The starting design is a nanobody that sits against a helix and the neighbouring strand of its target, a DUF2188 domain-containing protein from Cupriavidus.

Target: MTTQIQVVPYRDGWDVIHEGARYADSHHADREVAVMAGTVLARGEGATLVTYDRAGRECGRVDYATRAVGALA

Starting nanobody: EVQLLESGGGEVQPGGSLRLSCAASGSTSRLFLESWYRQAPGKQREWVSTIANVGDTAYAESVKGRFTISRDNAKNTLYLQMSSLRAEDTAVYYCARFDLSLRKSRPGKLYWGQGTLVTVKP

In silico complex, binder last:
Amino acid sequence: MTTQIQVVPYRDGWDVIHEGARYADSHHADREVAVMAGTVLARGEGATLVTYDRAGRECGRVDYATRAVGALA
Amino acid sequence: EVQLLESGGGEVQPGGSLRLSCAASGSTSRLFLESWYRQAPGKQREWVSTIANVGDTAYAESVKGRFTISRDNAKNTLYLQMSSLRAEDTAVYYCARFDLSLRKSRPGKLYWGQGTLVTVKP
Repeated sequence: MTTQIQVVPYRDGWDVIHEGARYADSHHADREVAVMAGTVLARGEGATLVTYDRAGRECGRVDYATRAVGALA
Repeated sequence: EVQLLESGGGEVQPGGSLRLSCAASGSTSRLFLESWYRQAPGKQREWVSTIANVGDTAYAESVKGRFTISRDNAKNTLYLQMSSLRAEDTAVYYCARFDLSLRKSRPGKLYWGQGTLVTVKP
């Protein structure tokens, strides 16, 4: 079972949130920073990172389950 | 509990170079982002560059090819190498550190330095 981390639009910025979570892990004004934060989390957990555009459409998906995650822990 | 101390600001002529430093002290997280922001007089603070703990980097379009972010892990120090400086780069530069947490229901922690002034004279 693969954990999914999402980068979604929220207000004037971007939330980084685990799929189904009650609270976002972080919020960022700049999308590139949000994507980097999501990437760090996804690599650390072996999760799938899903990114959305401002309209809420999925525009990226990277599965980190097949990449090394132990270097961060 | 993390403290950030910037240095390296000053005056330069157009086309010049400076290296900014940001020394971090206090407790550490293994998952983090470190960033440079800048604020010119009368403007909002804008993002400049970010480096992740694993070395990935990103840059604002206005500084790509001119600025390089890096860090020295042994010294826990973040750097911004600025080159080909222009008048529009004049600003107070801030380092920031975002410590990420894998614990649910707890947002990451954001720390700011006090800033260092960079002035590019005409």

Numbering is sequential along each chain, with no antibody scheme. The binder's Leu31 and Leu33 (CDR1), Thr50 and Ala58 (CDR2), and Leu100 (CDR3) cover the target helix from Met36 to Leu41. Framework Trp47 meets target Asp30 and Val33, while binder Gly108 makes a backbone hydrogen bond with target Asp25. All structures and outcomes here are computed, and none is measured.

## Position 98

Phe98 in CDR3 rests on the target's strand residues Ser26 and His28. How does F98L affect predicted binding? Very favorably, and this variant becomes the incumbent, the design we build on and compare against. Leucine keeps only Ser26, while binder Leu102 gains target Gly44. Perhaps the smaller side chain lets the loop settle.

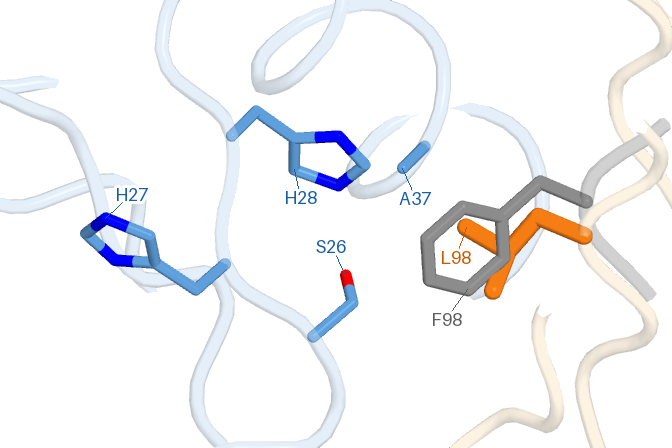
F98L near target Ser26 and His28, with the old side chain gray, the new one orange and target residues blue. Throughout, dashed lines are the polar contacts of just the one model drawn; only those that persist from model to model count as bonds in the text.

## Position 100

Leu100 in CDR3 lies against target Ala37, Val40 and Leu41. Would L100I bind more weakly or more strongly? Neither, by prediction, so leucine stays. Isoleucine loses Ala37 but holds the other two, which apparently suffices.

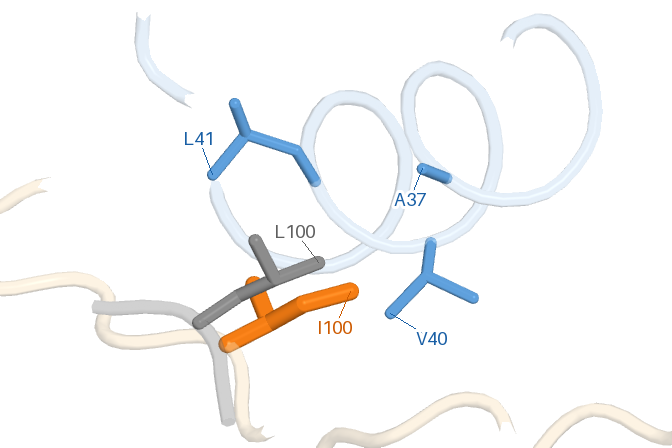
L100I beside target Ala37, Val40 and Leu41.

## Position 33

Binder Leu33 nestles against target Met36 and Ala37. What should we expect from L33Y? Much weaker predicted binding, so the incumbent stands. No reliable pose emerges, leaving crowding by the larger ring as only a guess.

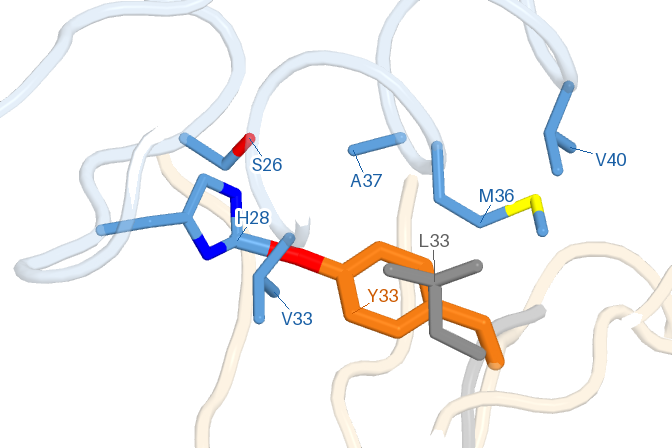
L33Y with target His28, Met36 and Ala37.

## Position 104

Lys104 in CDR3 leans on target His18. Is K104S tighter or looser? The modelled affinity is about equal, and lysine stays. Serine makes no lasting contact, though binder Arg103 gains a backbone hydrogen bond to target Glu45 that may compensate.

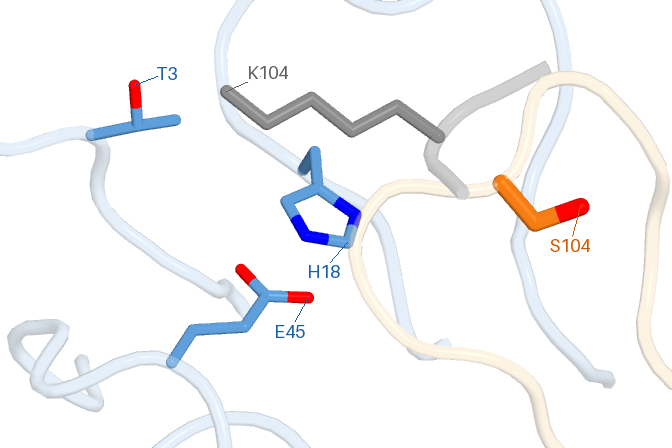
K104S with target His18 and Glu45.

## Position 58

Binder Ala58 touches Glu32 and Met36 on the target helix. Which binds more strongly, A58N or the incumbent? The prediction favors the variant, and we keep it. Asparagine only grazes those residues, so the contacts do not explain the gain.

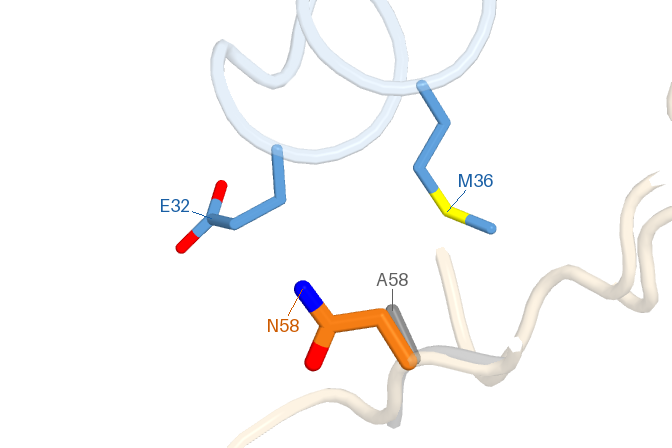
A58N near target Glu32 and Met36.

## Position 31

Binder Leu31 sits on target Val40. Does L31Y give better affinity? Yes, as computed, and it carries forward. Tyrosine keeps Val40, while binder Leu102 gains target Leu41, Arg103 engages target Glu45, and Lys104 leaves target His18. The benefit may come partly from this shift in CDR3.

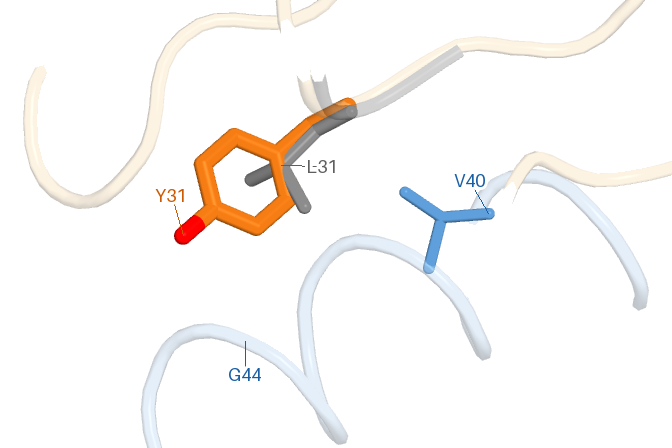
L31Y beside target Val40 and Gly44.

## Positions 100 and 106

In CDR3, Leu100 covers target Ala37, Val40 and Leu41, and Arg106 skims target Ala24 and Asp25. What is the impact of L100K+R106G? Strongly negative, by prediction, and neither replacement is kept. Lysine scarcely reaches Leu41, and glycine remains peripheral. Binder Phe32 takes over the patch as Tyr31, Leu33 and Leu102 lose helix contacts. A charge on this hydrophobic surface is a plausible cause, but glycine may also loosen the loop.

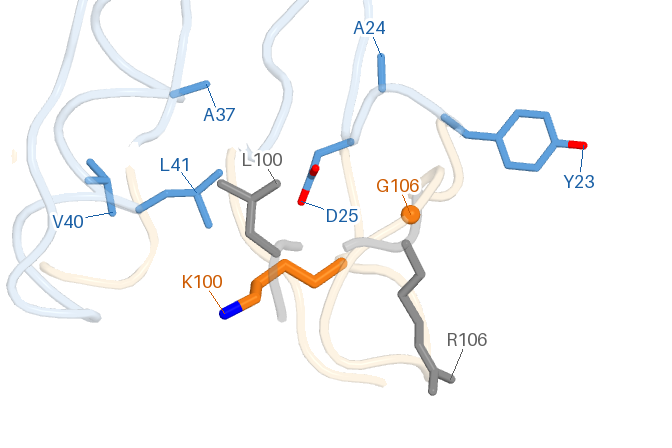
L100K+R106G with target Ala24, Asp25, Ala37, Val40 and Leu41.

## Position 33, beside Tyr31

Binder Leu33 still meets target Met36 and Ala37. With Tyr31 and Asn58 in the nanobody, would L33Y bind more weakly or more strongly? Far more weakly, the prediction says, so leucine remains. Again there is no trustworthy pose from which to read a cause.

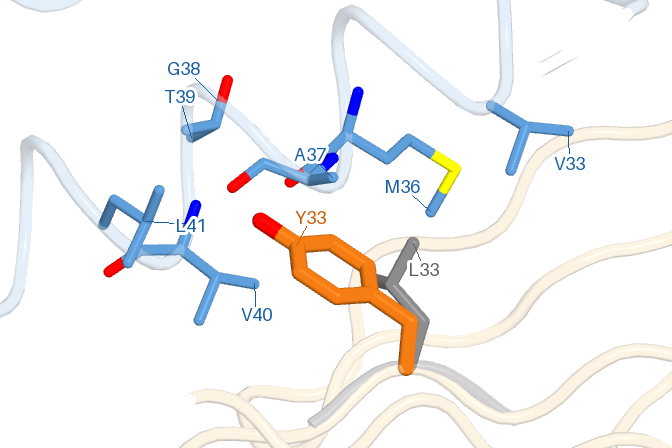
L33Y laid onto the earlier design's pose, near target Met36, Ala37 and Val40.

## Positions 54 and 105

Val54 in CDR2 brushes target Arg43, and Ser105 in CDR3 lies loosely by target His18, Ala21, Tyr23 and Asp25. What is the expected effect of V54Y+S105D? Enhanced binding is predicted, and both join the incumbent.

Tyr54 spreads over target Thr39, Val40 and Arg43. Asp105 fits against the target loop from Ala21 to Tyr23 and hydrogen-bonds to the backbone of Arg22 and Tyr23, a role that suits a carboxylate. Binder Lys104 gains target His18 and Ala21, while Arg103 releases target Glu45. Either replacement, or both, could account for the gain.

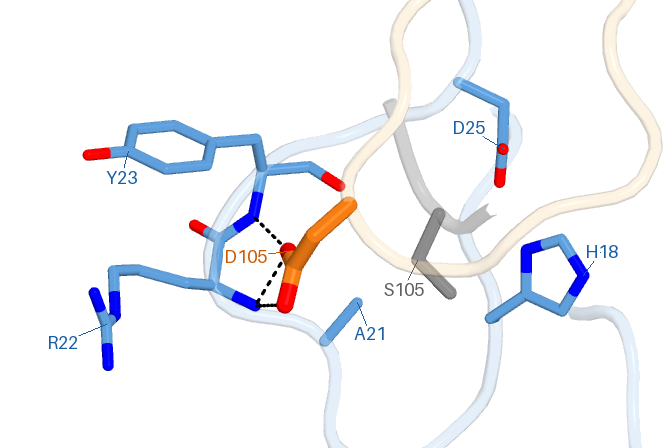
S105D beside target Ala21, Arg22 and Tyr23.

## Position 104, beside Asp105

Binder Lys104 now rests on target His18 and Ala21. Is K104R tighter or looser? Neither, as modelled, so lysine stays. Arginine keeps both contacts, as one might expect of another long, positive side chain.

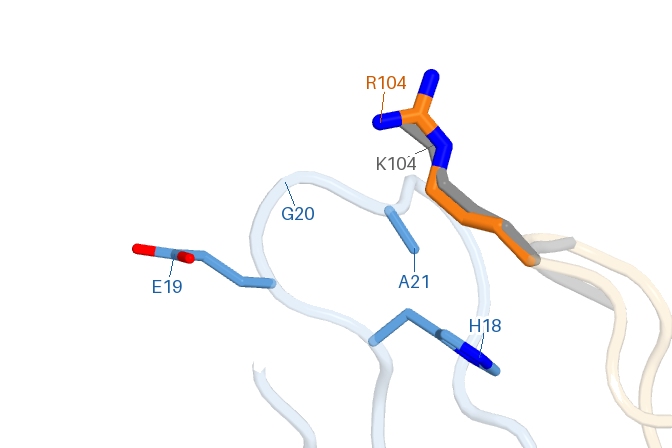
K104R near target His18 and Ala21.

## Position 51

Ile51 in CDR2 hardly reaches target Met36. Which ranks higher, I51F or the incumbent? Their predicted binding is equivalent, and the incumbent holds. Phenylalanine is just as marginal, so its extra bulk seems to go unused.

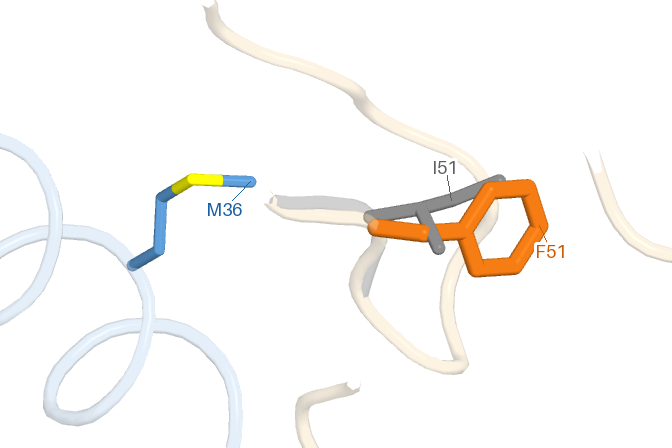
I51F with target Met36.

## Position 56

Asp56 in CDR2, salt-bridged to target Arg43 in the starting design, by now only grazes target Met36. Does D56L improve affinity? No, computed affinity is about equal, and aspartate stays. Leucine also just brushes Met36, suggesting that this position now contributes little.

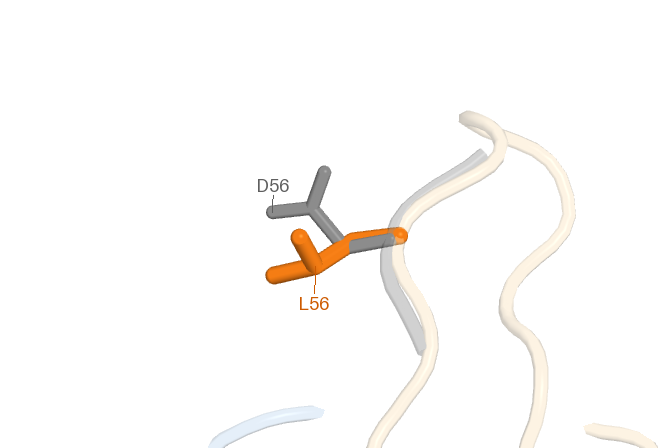
D56L, with no target residue close enough to draw.

## Positions 31 and 54

Binder Tyr31 covers target Val40 and Gly44, and binder Tyr54 covers target Thr39, Val40 and Arg43. How does Y31W+Y54R affect predicted binding? Negligibly, and both tyrosines stay. Tryptophan keeps the same contacts, while Arg54 brings a like charge near target Arg43. The replacements might each be neutral, or they might cancel.

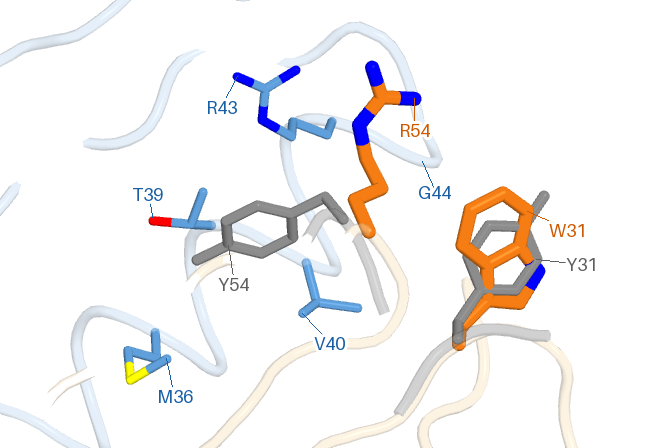
Y31W+Y54R near target Thr39, Val40, Arg43 and Gly44.

## Position 33, with Tyr54 and Asp105

Binder Leu33 now touches target Met36, Ala37 and Val40. Would L33Y be weaker or stronger here? Much weaker, as computed, and it is set aside. Tyrosine hydrogen-bonds to target His28 and meets Val33 and Ala37, but gives up Met36 and Val40. Binder Leu98 also loses target Ser26. The ring probably fits poorly, at a cost the new bond cannot repay.

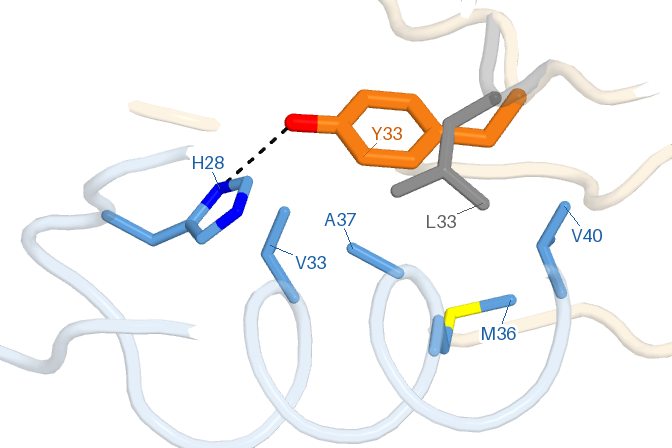
L33Y among target His28, Val33, Met36, Ala37 and Val40.

## Lysine at 103

Arg103 in CDR3 lightly touches target His18 and Asp25. What should R103K do? It is expected to leave binding about the same, so arginine stays. Lysine preserves both the charge and the faint contacts.

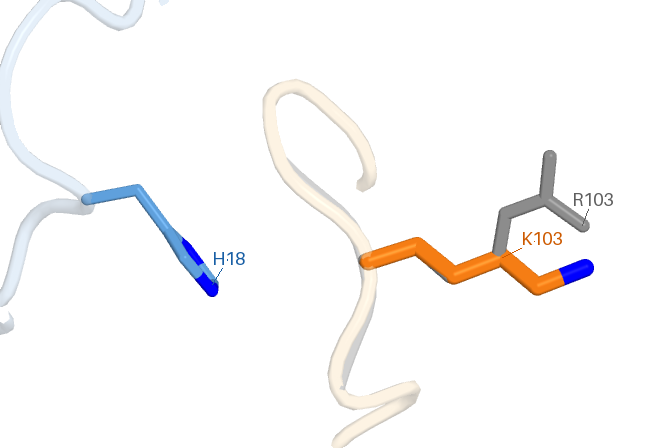
R103K near target His18.

## Tyrosine at 103

R103Y swaps that same loosely placed arginine for an uncharged ring. Is this variant tighter or looser? Its predicted affinity roughly matches the incumbent's, and it is not adopted. Tyrosine also only skims target His18 and Asp25, so the charge here seems dispensable.

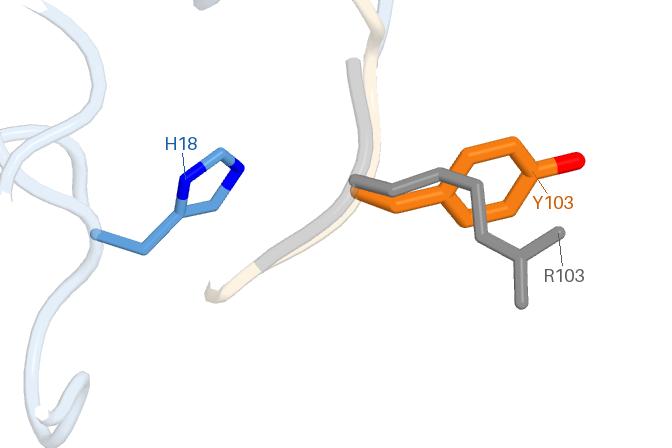
R103Y near target His18.

## Positions 50 and 104

Binder Thr50 presses on target Met36, and binder Lys104 on target His18 and Ala21. Which binds more strongly, T50G+K104Y or the incumbent? The incumbent, by prediction, so it stays. Glycine nearly loses Met36, and tyrosine keeps only His18. Binder Trp47 loses target Asp30, and binder Asp105 loses target Ala21 and its bond to Arg22. Lost helix packing, a disturbed loop, or both could be responsible.

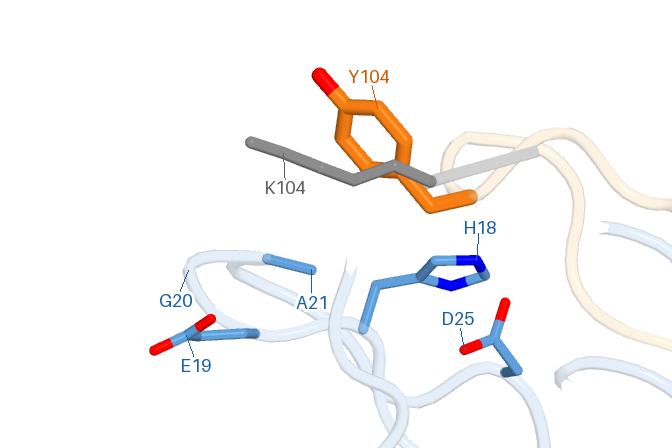
K104Y near target His18, Ala21 and Asp25.

## What the target wants

The best design overall is L31Y+V54Y+A58N+F98L+S105D, predicted to bind far better than the start.

Final nanobody: EVQLLESGGGEVQPGGSLRLSCAASGSTSRYFLESWYRQAPGKQREWVSTIANYGDTNYAESVKGRFTISRDNAKNTLYLQMSSLRAEDTAVYYCARLDLSLRKDRPGKLYWGQGTLVTVKP

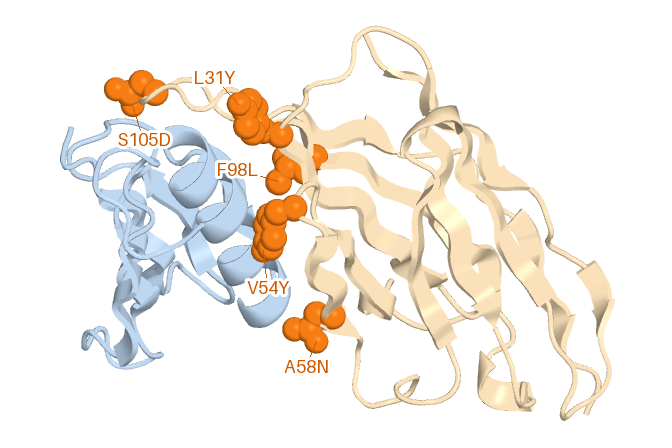
The final complex, with the target pale blue, the binder pale orange and side chains that differ from the start as orange spheres.

The predictions favor hydrophobic cover for the target helix around Met36, Ala37, Val40 and Leu41. On the binder, that means leucine at 33, leucine or isoleucine at 100, and an aromatic ring at 31, supported by Trp47, Thr50 and Leu102. Leucine is preferred to phenylalanine at 98 and, for unclear reasons, asparagine to alanine at 58.

Binder Tyr54 and Asp105 are favored as a pair, one extending the helix cover and the other bonding to the target loop's backbone, while binder Gly108 holds the strand. Binder positions 51, 56, 103 and 104 tolerate the single replacements tried. The predictions argue against tyrosine at 33, lysine at 100 together with glycine at 106, and, less severely, glycine at 50 together with tyrosine at 104.